A nanobody against a tetratricopeptide repeat protein from Hortaea werneckii

Our target was a tetratricopeptide repeat protein from Hortaea werneckii, possibly a single domain of it: MPSFLNPHPFRTSTTPKKSPPQQPPKLSSAHIDLWEHAALLYHHFEWHSAIETFQHLFHTLPTSSAEARTRCLLNAGIIQARLGDYALAAQTLEDAARTDAD

We started from this nanobody, numbered sequentially along its chain: DVQLQESGGGSVQAGGSLTLSCTASGLILSDYITGWYRQAPGKERELIATISRSGRTLYKDSVQGRFIITRDNTGDNTKSTVTLQMNRLKPEDTAVYYCNTFDVEEGESTWGQGTRVTVSS

Every structure and every effect on binding here was computed from a model of the interface, and none was measured.

Let us begin with R53T, in the binder's CDR2, where the arginine formed a salt bridge with the target's E36. Predicted binding was greatly diminished. The variant had no reliable pose, probably because a short, neutral threonine could not replace that charge pair.

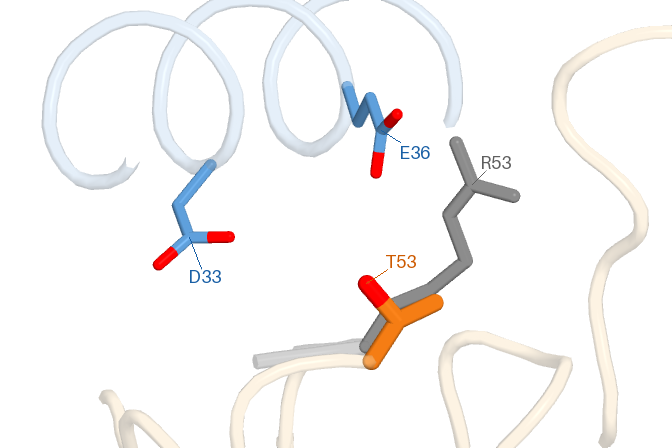
R53T on the earlier pose near target D33 and E36, with the old side chain gray, the new one orange and target residues blue. The close-ups each come from a single predicted structure, whose polar contacts are dashed; the text follows the consensus of the predictions, so the two can differ.

The next step was N100Y, in CDR3, where the asparagine only grazed the target's H44. This binder was expected to bind more avidly than the starting design. The pose shifted, the tyrosine packed against target L40 and H44, and the binder's framework Y37 gained a hydrogen bond to target E46. The ring probably covered surface that asparagine had left underused. We carried N100Y forward.

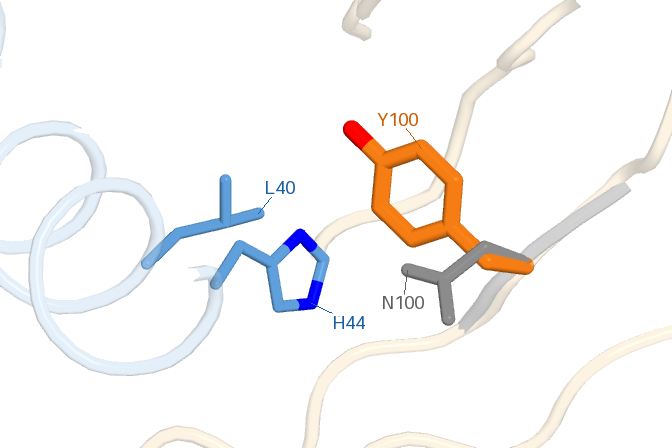
N100Y with target L40 and H44, the old binder laid onto the new pose.

Then came T50I, at a CDR2 threonine that rested against the target's H37. With it swapped in, the model gave a far weaker binder. No dependable pose emerged, so we could only guess that the larger, nonpolar isoleucine fitted poorly beside the histidine.

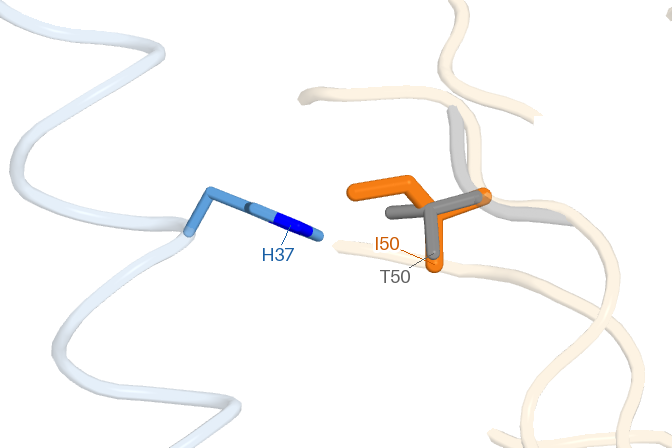
T50I near target H37, laid onto the earlier pose.

F102L changed a CDR3 phenylalanine that lay across target A39, L40 and H43. The predicted interaction suffered badly, and the model could not place the binder with confidence. Leucine is hydrophobic too, which suggested that this patch needed the breadth of a flat ring.

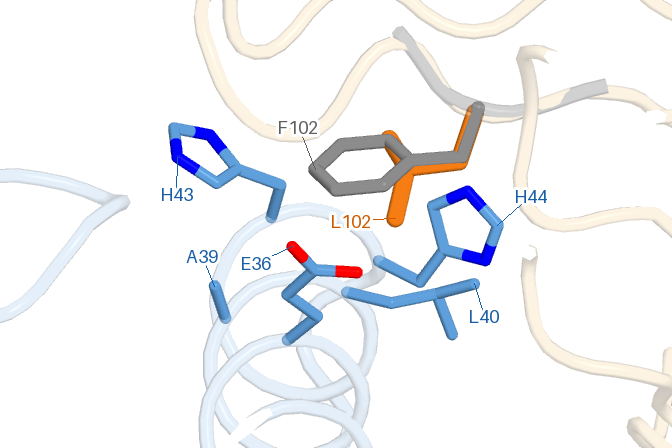
F102L on the earlier pose, with target E36, A39, L40, H43 and H44.

With R53M we returned to the arginine paired with target E36. The computed verdict was severe impairment, again without a trustworthy pose. Methionine kept much of arginine's length but none of its charge, so reach alone was apparently not enough.

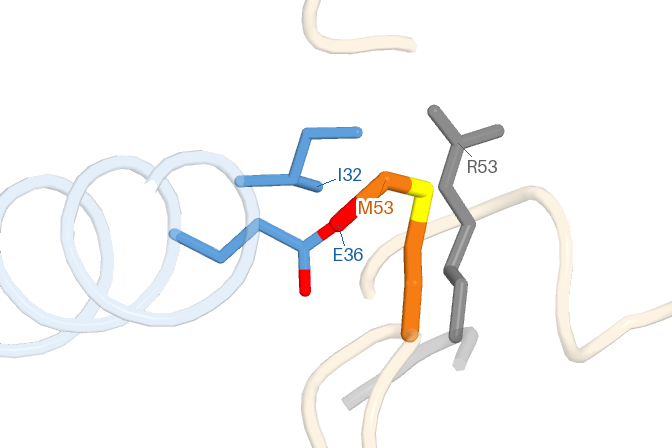
R53M with target I32 and E36.

R53Q put a polar amide in place of the same salt-bridging arginine. Modelled binding was sharply reduced. The binder took a different pose, in which the glutamine merely packed against target E36. A neutral hydrogen-bonding group seemed a poor stand-in for a positive charge.

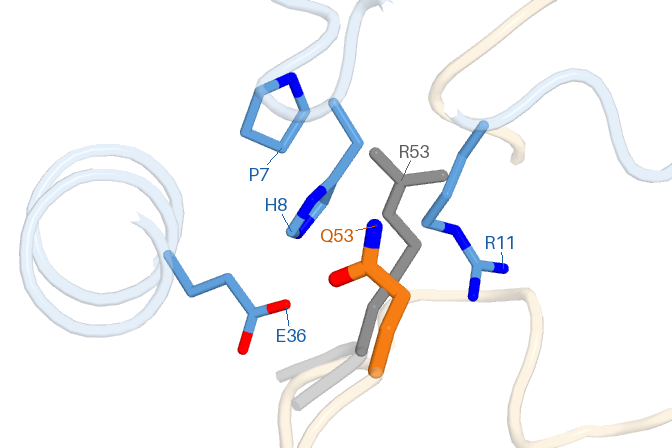
R53Q with target P7, H8, R11 and E36, the old binder laid onto the new pose.

Back in CDR3, S109R replaced a serine that hydrogen-bonded to the target's H44. This variant was expected to bind far less avidly than the best design so far. It had no reliable pose; perhaps the long arginine could not be accommodated where serine had been.

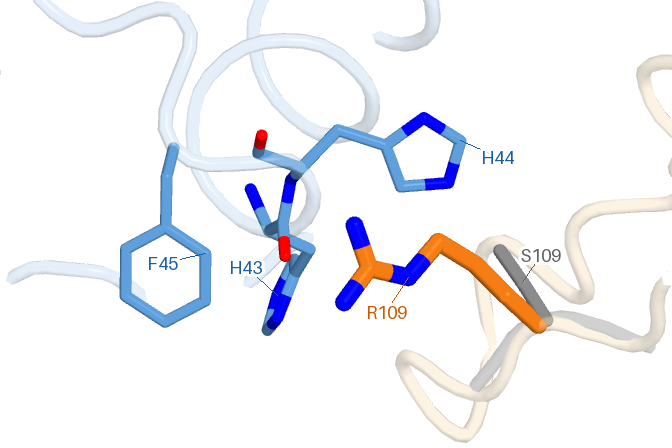
S109R on the earlier pose, with target H43, H44 and F45.

R53N offered target E36 a shorter amide in exchange for its arginine partner. The result was a much weaker predicted binder, with no convincing pose. Asparagine lacked both charge and reach, which plausibly left the glutamate unpaired.

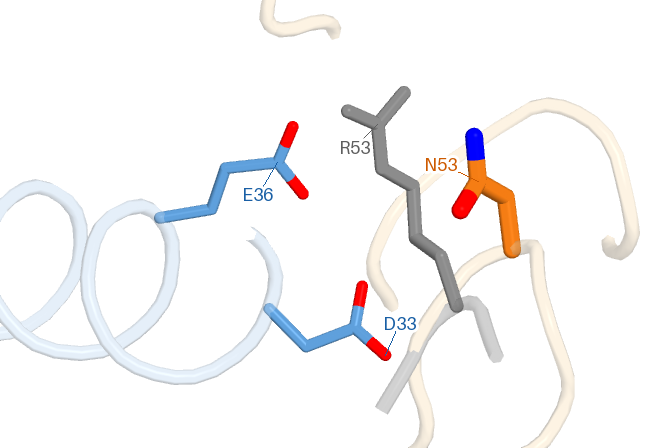
R53N with target D33 and E36.

Next door in CDR2, S54I removed a serine that hydrogen-bonded to the target's D33. The computed interaction suffered heavily, and the binder's placement became uncertain. Isoleucine has no hydroxyl to offer a carboxylate, which was the likely cost.

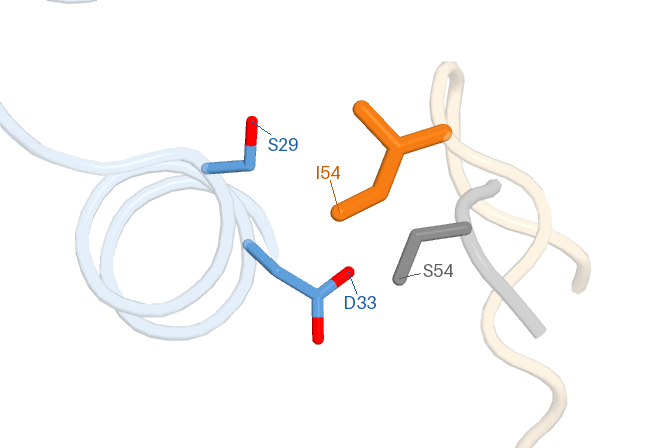
S54I with target S29 and D33.

Y100F took the hydroxyl off the binder's tyrosine that packed against target L40 and H44. The predicted verdict was improvement. Phenylalanine touched the same two residues, while the pose shifted and the binder's T50 lost contact with target H37. Those contacts did not explain the gain, though a less polar ring may have suited the leucine better. The design with F100 became the best design so far, and we built on it.

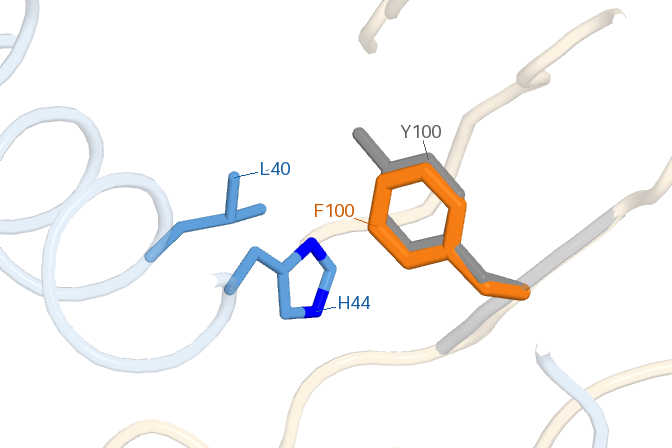
Y100F with target L40 and H44, the old binder laid onto the new pose.

On that background we examined S109F, at the serine bonded to target H44. Predicted binding was diminished. The new ring packed against target L40, H43 and H44, but the serine's hydrogen bond was gone and the pose moved. The binder's R45 lost its hydrogen bond to the H44 backbone, and F100 lost its contact with H44. The added bulk seemed to win contacts at its neighbours' expense.

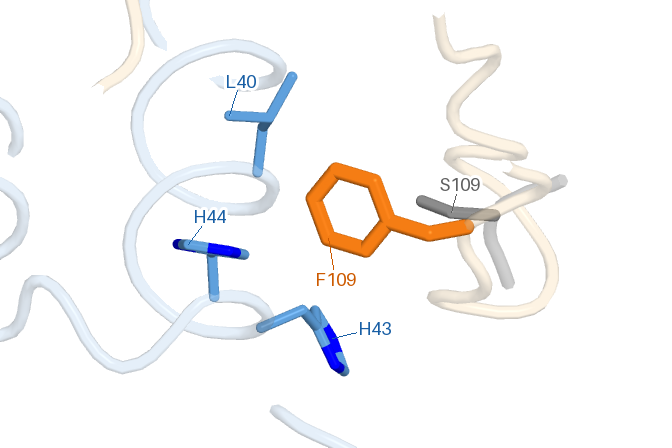
S109F with target L40, H43 and H44, the old binder laid onto the new pose.

We then revisited S109R, replacing that H44-bonded serine with F100 now present. The variant was predicted to bind far less avidly than the best design so far. Arginine did hydrogen-bond to target H44 and to the backbone of H43. In the shifted pose, the binder's L47 also reached target L40 and E46, and its K60 formed a salt bridge with E46. But binder Y37 lost its hydrogen bonds to H44 and E46, and R45 lost its bond to the H44 backbone. Those framework bonds apparently mattered more than their replacements.

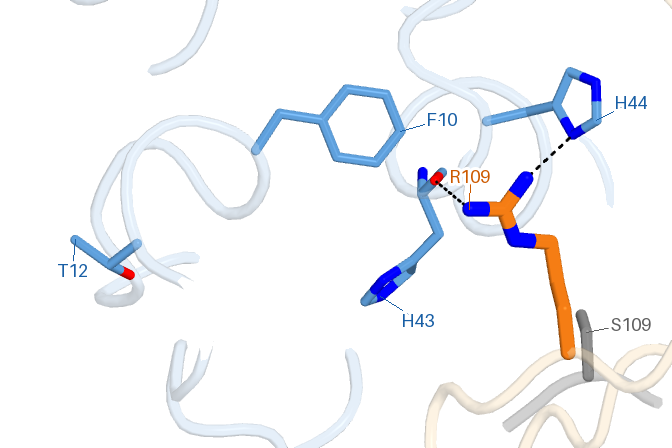
S109R with target F10, T12, H43 and H44.

L58T changed a CDR2 leucine that leaned on the target's H37. With threonine swapped in, the modelled binder bound about as well as the best design so far. The pose shifted, but the contact with H37 remained, suggesting some tolerance for a smaller, more polar residue. We kept the leucine.

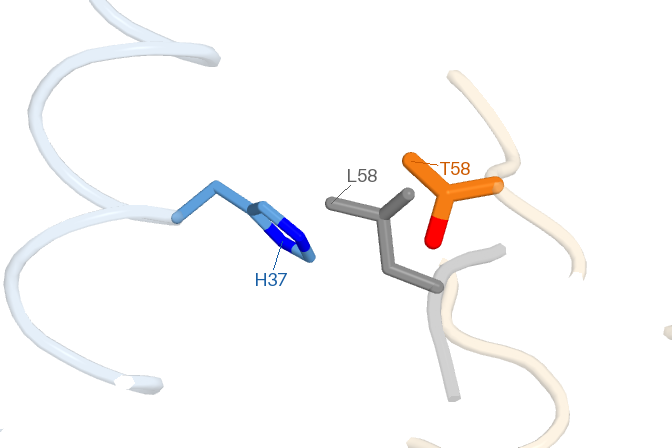
L58T with target H37.

We also tried R53N on the F100 design, where the arginine still paired with target E36. The predicted interaction suffered greatly. In a shifted pose, asparagine only brushed target R11 and E36. The better ring at position 100 apparently could not make up for the missing salt bridge.

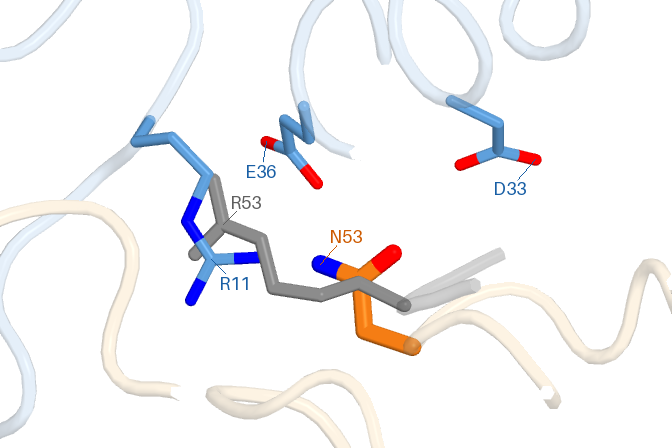
R53N with target R11, D33 and E36, the old binder laid onto the new pose.

S54I was likewise repeated on this background, removing the serine bonded to target D33. The computed verdict was impairment, though milder than before. Isoleucine packed against target S29 and D33, while the binder's S52 stopped packing against D33. Nonpolar contact with an aspartate was probably a poor trade for a hydrogen bond.

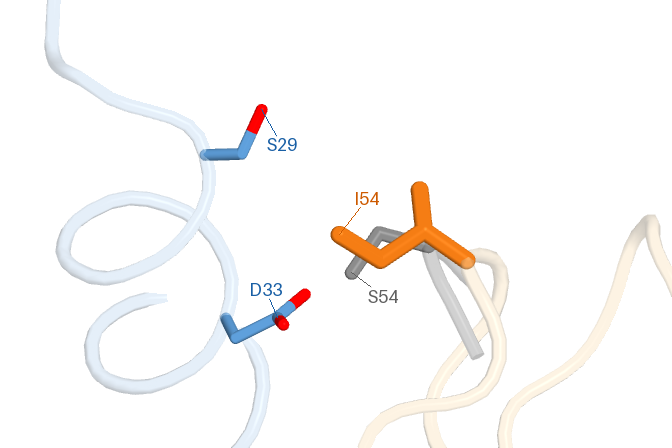
S54I with target S29 and D33.

With F102S we examined a small polar residue in place of the ring covering target A39, L40 and H43. Predicted binding was greatly diminished. Serine scarcely reached L40 and H43, the pose moved, and the backbone of binder G107 lost its hydrogen bond to H43. As with leucine, the likely problem was too little side chain to cover the patch.

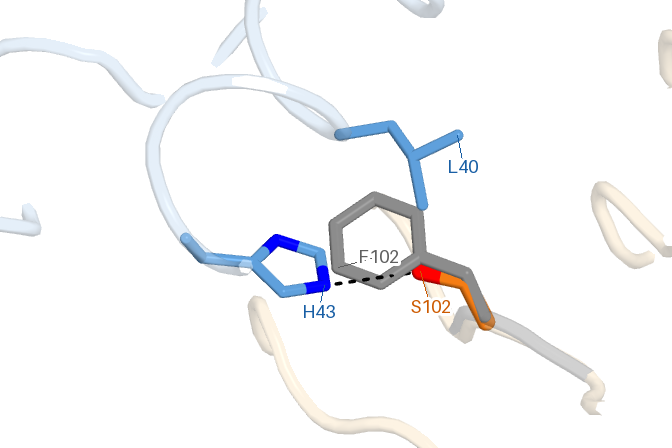
F102S with target L40 and H43, the old binder laid onto the new pose.

S109L put a branched hydrophobic residue in place of the serine bonded to target H44. This binder was expected to bind much less avidly than the best design so far. Leucine packed against target H43 and H44, and the shifted pose brought binder L47 onto L40 and H44. As with arginine, binder Y37 and R45 lost their hydrogen bonds to H44, and Y37 its bond to E46. Larger residues here seemed to unseat that network, although size alone did not explain why phenylalanine cost less.

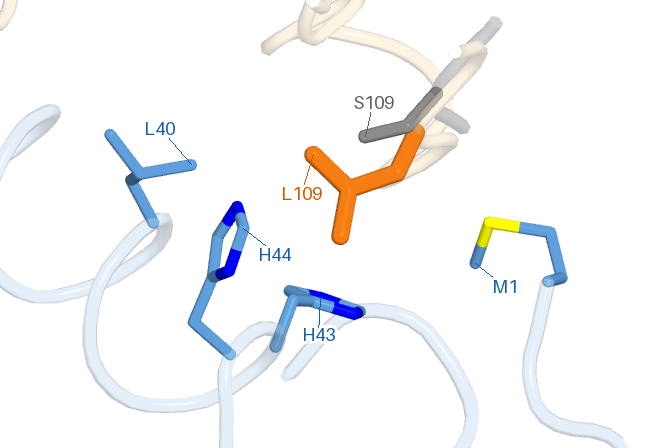
S109L with target M1, L40, H43 and H44, the old binder laid onto the new pose.

The best design overall therefore carried one net substitution, N100F, reached by way of tyrosine. Its interface was modelled with confidence, and it was predicted to bind far better than the starting nanobody. Here is its sequence: DVQLQESGGGSVQAGGSLTLSCTASGLILSDYITGWYRQAPGKERELIATISRSGRTLYKDSVQGRFIITRDNTGDNTKSTVTLQMNRLKPEDTAVYYCFTFDVEEGESTWGQGTRVTVSS

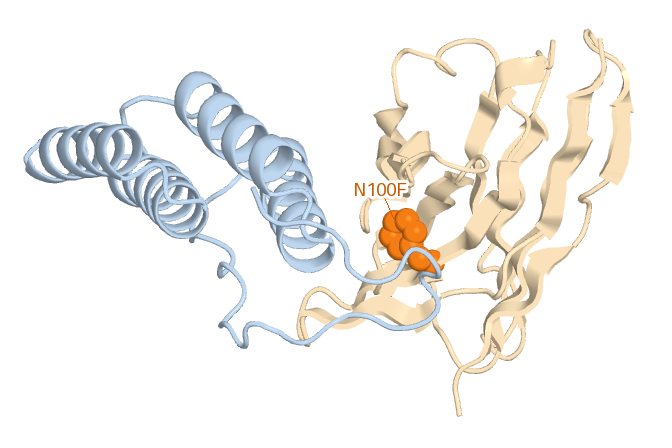
The whole final complex, with the target pale blue, the binder pale orange and the changed side chain, F100, as orange spheres.

So what did this target want from a binder? Along its helical surface, the predictions favored charged and polar partners for the acidic D33 and E36. That meant arginine at binder position 53, where all four neutral replacements fared far worse, and serine at 54, bonding to D33 alongside S52. Over target A39, L40, H43 and H44, they favored aromatic rings, with phenylalanine at both 100 and 102.

Around target H44 and E46, the predictions favored a small serine at binder position 109, with the framework hydrogen bonds of Y37 and R45 left intact. Near target H37, position 58 accepted leucine or threonine, while position 50 did better with threonine than isoleucine. The changes to avoid, by these predictions, were removing the charge at 53, putting a hydrophobic residue at 54, shrinking the ring at 102 and adding bulk at 109, even when that bulk brought new contacts.